The target is the plasmid maintenance system killer protein from Actinomycetes, possibly a single domain of it.

Target sequence: MIQSFGARETEELFVRGYARRWHPQLCVAATRKLSILDAASSMQDLAAIQSLRLEKLAGKREGTWSIRVNKQWRIVFQWGIDGPEGVELSDYHA

Starting nanobody, numbered sequentially along the chain: QVQLVETGGGLVQTGGSLRLSCKASGRTISNYIMGWFRQAPGKERDFVAKIMLSGIATTYADSVKGRFTISRDNASNMVYLLMNNLKPEDTAVYYCAAQEGRSPFRRSGAGIDYWGQGTQVTVSS

In silico complex, binder last:
Amino acid sequence: MIQSFGARETEELFVRGYARRWHPQLCVAATRKLSILDAASSMQDLAAIQSLRLEKLAGKREGTWSIRVNKQWRIVFQWGIDGPEGVELSDYHA
Amino acid sequence: QVQLVETGGGLVQTGGSLRLSCKASGRTISNYIMGWFRQAPGKERDFVAKIMLSGIATTYADSVKGRFTISRDNASNMVYLLMNNLKPEDTAVYYCAAQEGRSPFRRSGAGIDYWGQGTQVTVSS
Repeated sequence: MIQSFGARETEELFVRGYARRWHPQLCVAATRKLSILDAASSMQDLAAIQSLRLEKLAGKREGTWSIRVNKQWRIVFQWGIDGPEGVELSDYHA
Repeated sequence: QVQLVETGGGLVQTGGSLRLSCKASGRTISNYIMGWFRQAPGKERDFVAKIMLSGIATTYADSVKGRFTISRDNASNMVYLLMNNLKPEDTAVYYCAAQEGRSPFRRSGAGIDYWGQGTQVTVSS
């Protein structure tokens, strides 16, 4: 299960199903992906779901990973001892 | 103070279905993460399902995914667990759980603010 969030807005989104920062359509799509992340028992569970496009991010924090929400948005996180940590909905811009 | 009362437990044949209900009183559940746990004799209490405030985000244990459905009705202060295709391994006391705030809902049940008294579900072969 998700152990912590990287931003209060991402936590609000997961807890309430929406946040004012983001469009309703993005909120629905991201909440579904957050639910999949929350249910995962291991990184292997995530890797088995090809539509998530699980990938390791370069150069940010040690062990940072992402799963895809859409063309523009990803959920980034670290895999801690008890599950996903620092979970944050992030724009896919350089 | 929130009081949780589970109903709908009982004896059912393998392959059967049950719907558990959890009625909350004292406060509205609209600001609570709600969940179900179960405990078989001689075992630890195990996570079954949780549902976030809006009812959109749900999480299930692997052992029940695809067979169980959690839902909530904030207007009636009710939480439900629809259990389909029941198996003998589902035999347990089922507990409704509520957690206020924004802390992570843990599989261990740590941080749960309120527990129900439990309802027995027995699945015969």

All structures and binding effects described here are computed predictions, and none is an experimental measurement.

Step 1. In the binder's CDR2, Ala57 rests against the target's Phe14. What does Ala57Glu do?

Prediction: It is expected to hurt, and the starting design remains the reference. The variant cannot be placed reliably on the target. A longer, charged side chain probably fits poorly beside the nonpolar ring.

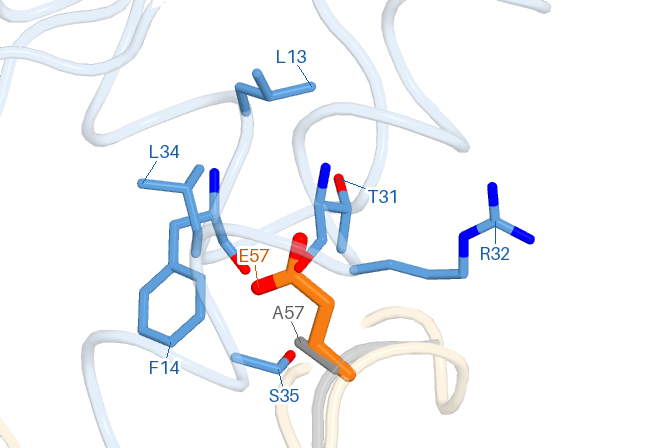
Ala57Glu laid onto the earlier pose near target Phe14 and Ser35, with the old side chain gray, the new one orange and target residues blue. In every panel, a dashed line is a polar contact in that particular model; the text follows the consensus of the predictions, so the two can differ.

Step 2. Also in CDR2, Ile56 lies against target Thr31, and Thr58 grazes target Ser35. How does Ile56Leu/Thr58Ser compare?

Prediction: It ranks about the same, so the reference stays. Neither new residue keeps a steady target contact. Binder Ala57 leaves target Phe14 while binder Ser103 gains target Phe5, which may offset the losses.

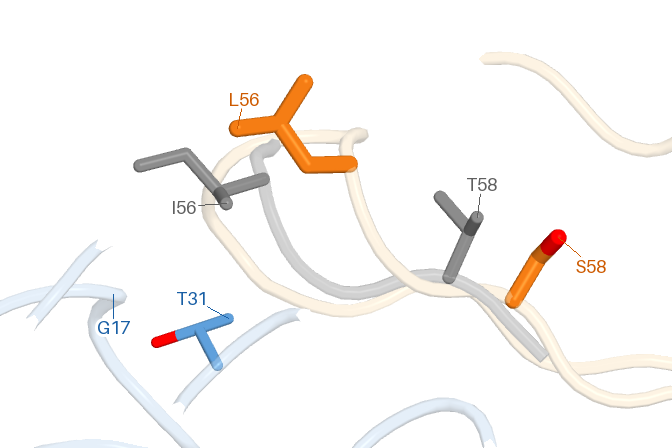
Ile56Leu/Thr58Ser with target Gly17 and Thr31.

Step 3. Asn31 in CDR1 brushes target Arg16, and Phe105 in CDR3 brushes target Met1. What follows from Asn31Asp/Phe105Leu?

Prediction: Predicted affinity is higher, and this becomes the reference. Binder Asp31 has no lasting contact, and Leu105 still only skims target Met1. Elsewhere, binder Lys65 gains a hydrogen bond to the backbone of target Ala39, and binder Pro104 settles against target Phe5 and Phe14. The benefit seems indirect and cannot be assigned to either mutation alone.

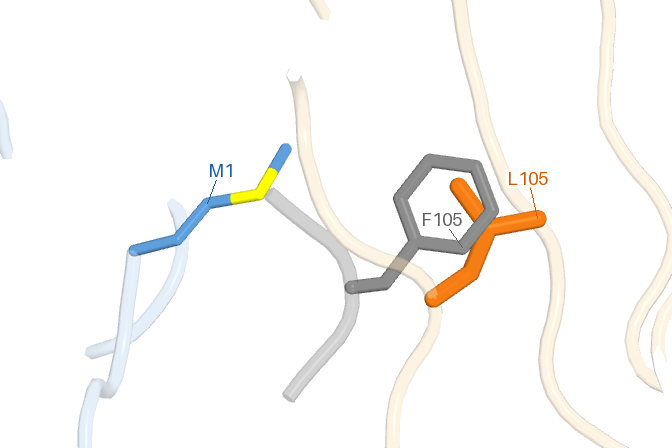
Phe105Leu beside target Met1.

Step 4. Ser54 in CDR2 lightly contacts target Val15, Arg16 and Gly17. How does Ser54Thr fare?

Prediction: It ranks worse and is dropped. Threonine stays marginally in touch with target Arg16 and Gly17 but loses Val15. It keeps the hydroxyl, so the added methyl group may be awkward in this part of the loop.

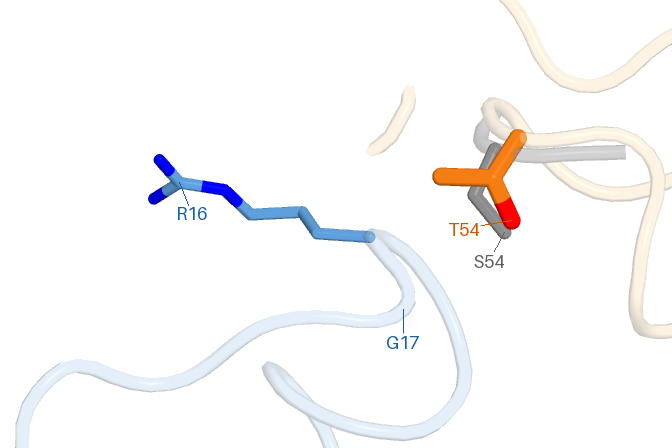
Ser54Thr near target Arg16 and Gly17.

Step 5. Ile33 in CDR1 leans on target Val15. Thr59 in CDR2 lies against target Asp38 and Ala39 and hydrogen-bonds to the aspartate. What is the effect of Ile33Phe/Thr59Trp?

Prediction: The pair is predicted to destabilize the complex greatly and is discarded. No dependable binding arrangement emerges. The aromatic rings may crowd the interface, and tryptophan removes the threonine hydroxyl, but the two effects cannot be separated.

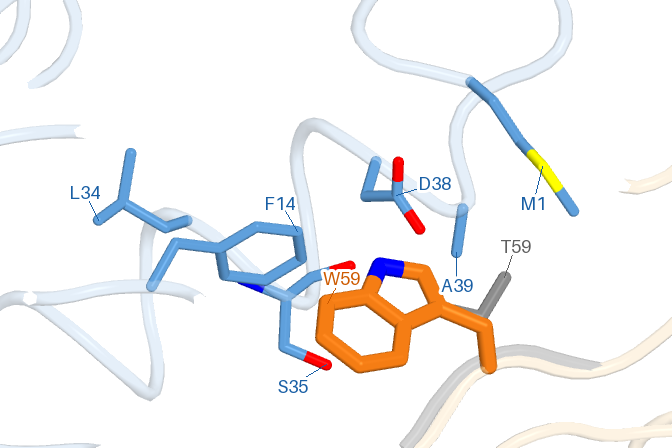
Thr59Trp laid onto the earlier pose, near target Met1, Asp38 and Ala39.

Step 6. Binder Ile33 still meets target Val15. What happens with Ile33Ala?

Prediction: Predicted affinity is much higher, making this the new reference. Alanine has no steady target contact. Binder Ile56 gains target Arg32, while binder Arg106 loses a hydrogen bond to the backbone of target Gln3. These shifts hardly explain so large a gain, though removing bulk may let neighboring loops sit more comfortably.

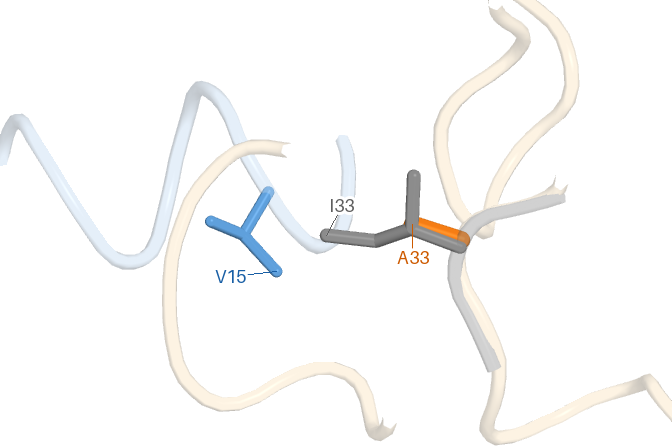
Ile33Ala beside target Val15.

Step 7. Lys50 in CDR2 lies along target Met1 and forms a salt bridge with target Asp38. What does Lys50Asp do to the complex?

Prediction: It is expected to hurt badly, and lysine stays. The binder's position becomes uncertain. Reversing the charge probably turns attraction to target Asp38 into repulsion, and the shorter chain offers Met1 less nonpolar surface.

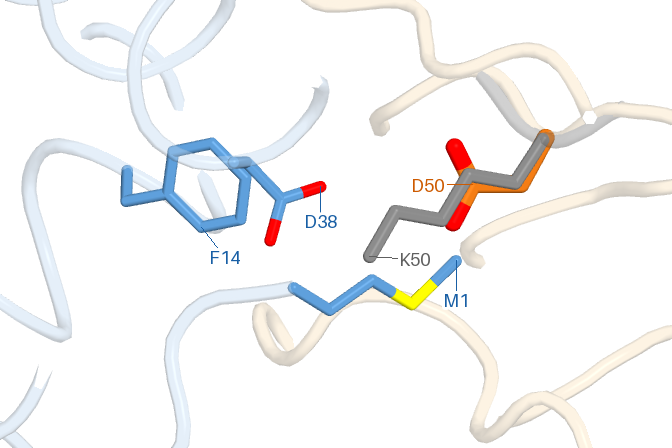
Lys50Asp laid onto the earlier pose, with target Met1, Phe14 and Asp38.

Step 8. Arg107 in CDR3 also rests on target Met1. How does Arg107Phe rank?

Prediction: It ranks far worse and is set aside. Phenylalanine finds no consistent partner, and binder Lys50, Ile56 and Pro104 lose target Met1, Arg32 and Phe5, respectively. Although aromatic rings often pair well with methionine, this site may need arginine's flexible reach or its charge.

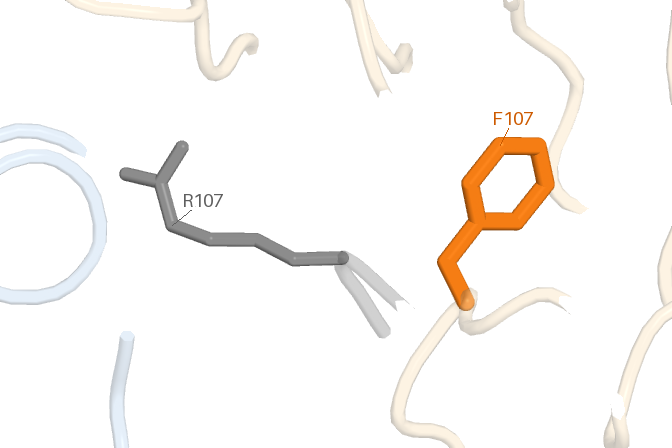
Arg107Phe with the old binder laid onto the new pose and no target residue close enough to draw.

Step 9. Binder Ser54 skims target Val15, Arg16 and Gly17. What comes of Ser54Val?

Prediction: Predicted affinity is much lower, leaving the reference unchanged. Valine presses more firmly on target Arg16 and Gly17. Binder Ile56 gains a backbone hydrogen bond to target Ser35 but loses target Val28. As with threonine, the branched side chain may displace the loop, and losing the hydroxyl may add to the cost.

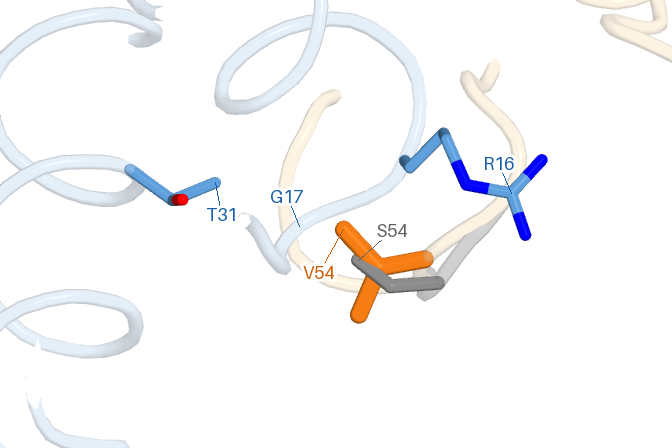
Ser54Val with target Arg16, Gly17 and Thr31.

Step 10. From the same serine, with the same light contacts, how does Ser54Gln compare?

Prediction: It is predicted to destabilize the complex, so serine stays. Glutamine reaches target Arg16 and Tyr18, but binder Met52 loses target Phe14 and binder Ile56 loses target Val28. Glutamine is polar and unbranched near the backbone, so extra size is the likeliest problem it shares with threonine and valine.

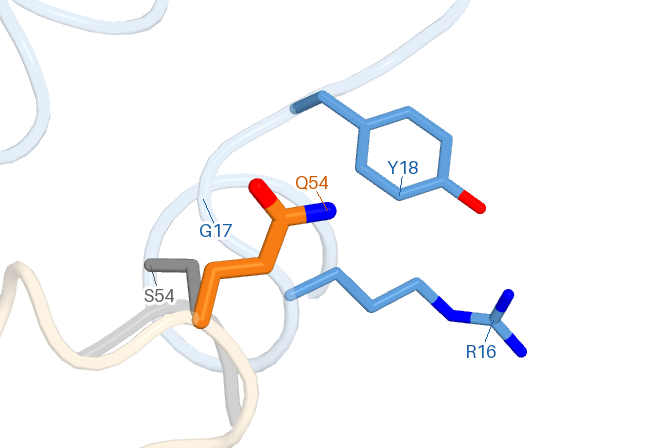
Ser54Gln with target Arg16, Gly17 and Tyr18.

Step 11. Binder Thr59 hydrogen-bonds to target Asp38 and sits against target Ala39. What is expected of Thr59Asp?

Prediction: It is expected to hurt and is not kept. Aspartate retains target Ala39 but puts a negative charge beside Asp38, probably trading a hydrogen bond for repulsion. Binder Phe47 and Lys50 lose target Met1, although Arg106 gains it, and binder Asp62 loses its hydrogen bond to target Ser41.

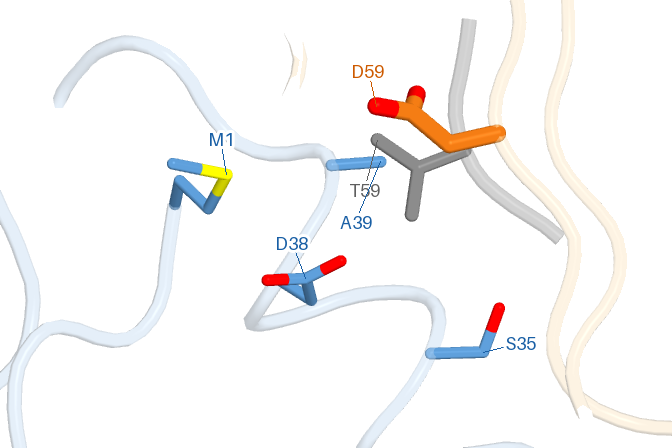
Thr59Asp among target Met1, Ser35, Asp38 and Ala39.

Step 12. Leu53 in CDR2 lies against target Val15 and Arg16, with a backbone-to-backbone hydrogen bond to Val15. Ser103 in CDR3 grazes target Glu11 and Val15. What does Leu53Trp/Ser103Arg do?

Prediction: The pair ranks far worse, and the reference holds. The binder docks differently: Trp53 meets target Ala7 and Arg8 and makes a backbone hydrogen bond with target Glu11, while Arg103 only brushes target Ser4. Either enlarged side chain could be incompatible with the earlier fit around target Val15.

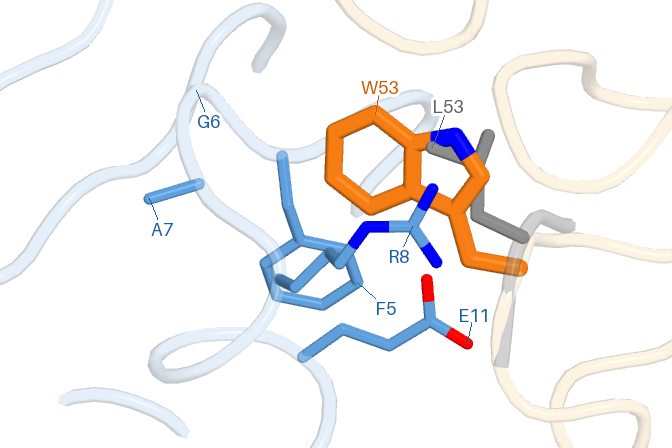
Leu53Trp with the old binder laid onto the new pose, near target Ala7, Arg8 and Glu11.

Step 13. Pro104 in CDR3 nestles among target Phe5, Glu11, Phe14 and Val15. How does Pro104Arg fare?

Prediction: Predicted affinity falls sharply, and proline is retained. No trustworthy placement is found. Arginine could in principle pair with target Glu11, but this mostly nonpolar patch probably suits a compact ring, which also stiffens the loop.

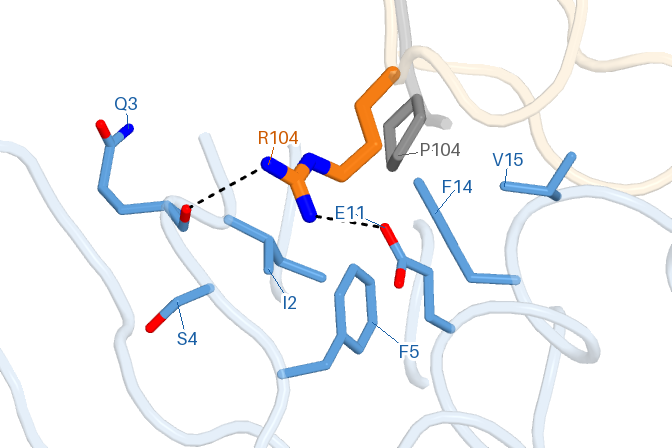
Pro104Arg with target residues including Phe5, Glu11, Phe14 and Val15.

Step 14. Binder Ser103 is only just in contact with target Glu11 and Val15. What is the effect of Ser103Leu?

Prediction: It is predicted to destabilize the complex severely and is dropped. The variant has no well-defined docking position. Serine's faint contacts do not necessarily mean spare room, and leucine may be too bulky here.

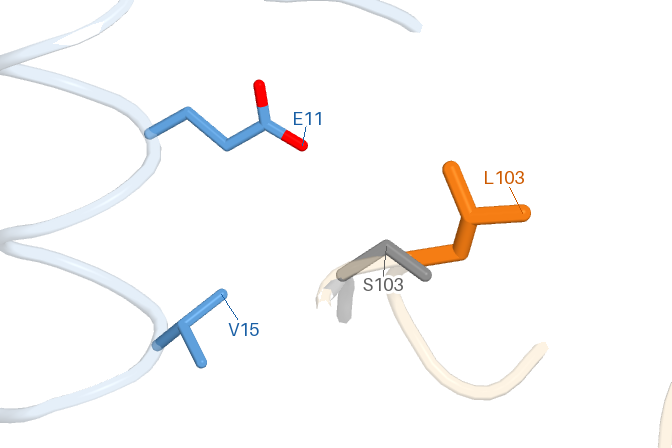
Ser103Leu beside target Glu11 and Val15.

Step 15. Binder Leu53 contacts target Val15 and Arg16 and shares a backbone hydrogen bond with Val15, while binder Leu105 skims target Met1. How does Leu53Phe/Leu105Phe compare?

Prediction: It is expected to hurt considerably, so both leucines stay. Phe53 preserves the old contacts, and Phe105 sits more firmly on target Met1. Binder Asp31 gains a salt bridge to target Arg16, Ser54 bonds to that arginine's backbone, and Arg102 reaches target Glu11. However, binder Ile56 loses target Val28 and Arg32, and binder Asp62 loses target Ser41. These losses may outweigh the gains, with neither mutation separately accountable.

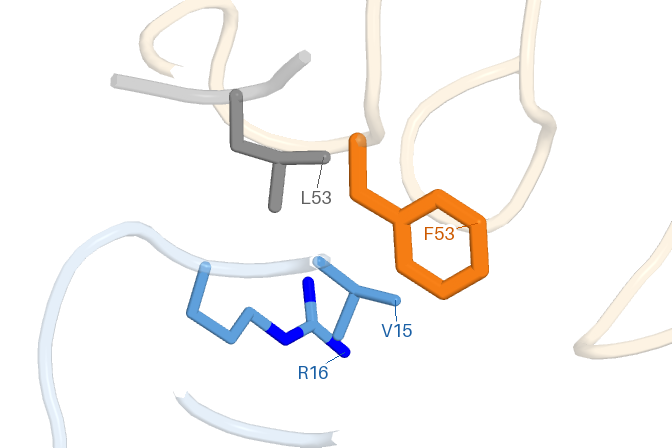
Leu53Phe with target Val15 and Arg16.

Step 16. Binder Thr58 makes a backbone hydrogen bond with target Ser35. What follows from Thr58Tyr?

Prediction: It ranks better and becomes the reference. The backbone bond persists, and neighboring Thr59 gains contact with target Met1. The ring has no evident target partner of its own, so it may help by subtly repositioning this stretch of CDR2.

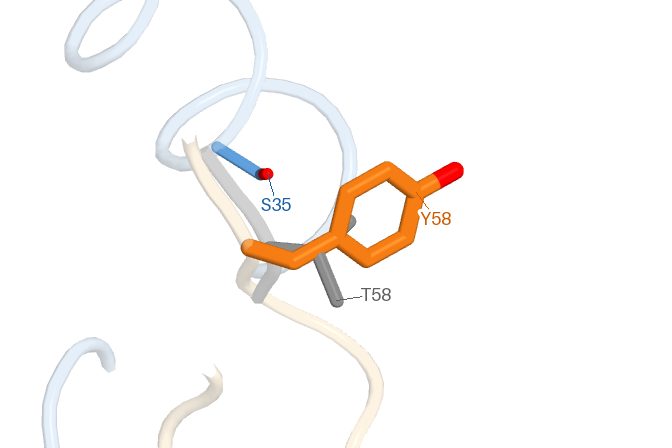
Thr58Tyr beside target Ser35.

Step 17. Binder Thr59 now contacts target Met1 and Ala39 and hydrogen-bonds to target Asp38. What does Thr59Gln do?

Prediction: Predicted affinity is far lower, and threonine stays. The binder shifts to another pose, where glutamine merely grazes target Met1. Glutamine can donate hydrogen bonds, but the site probably needs a donor as short as threonine.

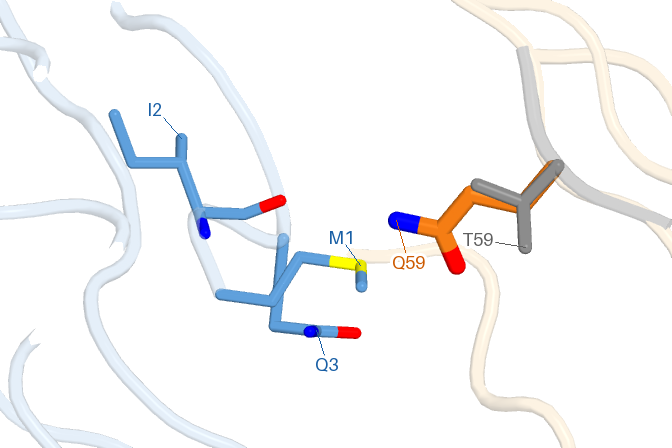
Thr59Gln with the old binder laid onto the new pose, near target Met1, Ile2 and Gln3.

Step 18. Binder Ser103 brushes target Glu11 and Val15, and binder Pro104 sits against both, as well as target Phe5 and Phe14. How does Ser103Asn/Pro104Val rank?

Prediction: It ranks far worse and is not adopted. Asn103 keeps the light contacts, while Val104 holds the two target phenylalanines but loses Glu11 and Val15. Proline's shape may matter beyond its nonpolar character, although the larger asparagine could also be responsible.

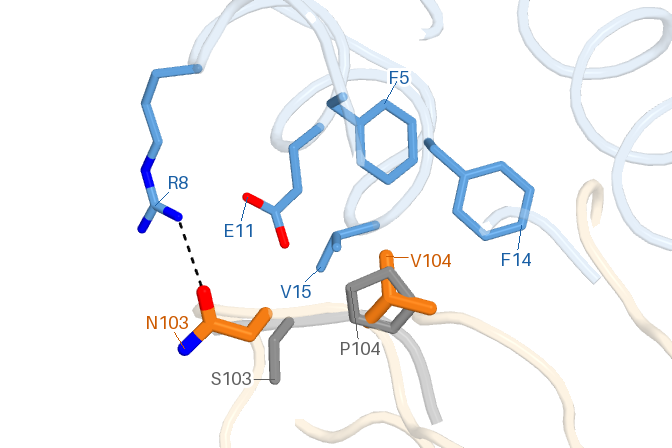
Ser103Asn/Pro104Val with target Phe5, Arg8, Glu11, Phe14 and Val15.

The best design overall is the reference from step 16, carrying Asn31Asp/Ile33Ala/Thr58Tyr/Phe105Leu. It ranks far better than the starting nanobody, and its interface is predicted with confidence.

Final sequence: QVQLVETGGGLVQTGGSLRLSCKASGRTISDYAMGWFRQAPGKERDFVAKIMLSGIAYTYADSVKGRFTISRDNASNMVYLLMNNLKPEDTAVYYCAAQEGRSPLRRSGAGIDYWGQGTQVTVSS

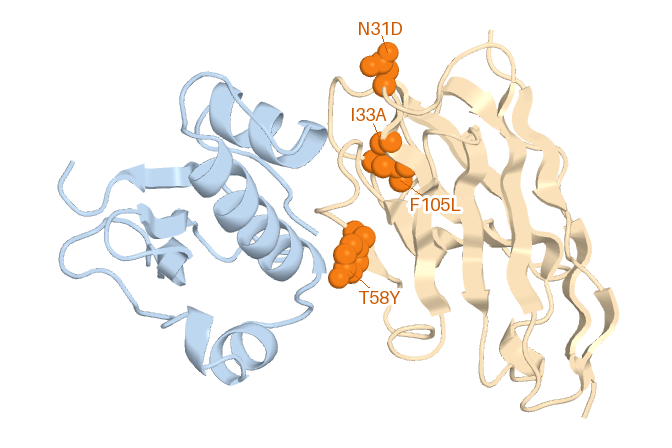
The whole final complex, with the target pale blue, the binder pale orange and side chains that differ from the start as orange spheres.

The predictions favor compact nonpolar side chains on the target's Phe14 and Val15 patch, supplied by binder Met52, Leu53, Ala57 and Pro104, with the proline also reaching target Phe5. At target Asp38, they favor a positive charge at binder position 50 and a short hydroxyl donor at 59. Those residues join binder Phe47 and Arg107 around target Met1. Binder Ile56 covers target Val28, Thr31 and Arg32, while backbone hydrogen bonds at binder 53 and 58 and polar contacts from framework Asp62 and Lys65 complete the fit.

Small side chains are preferred at binder positions 33, 54 and 103, and tyrosine at 58, while Asp31 and Leu105 are supported only as a pair. The predictions argue against acidic residues at binder 50, 57 or 59, arginine at 104 and phenylalanine at 107. They also caution against enlarging a side chain just to add contacts, since local gains can come with losses elsewhere in the interface.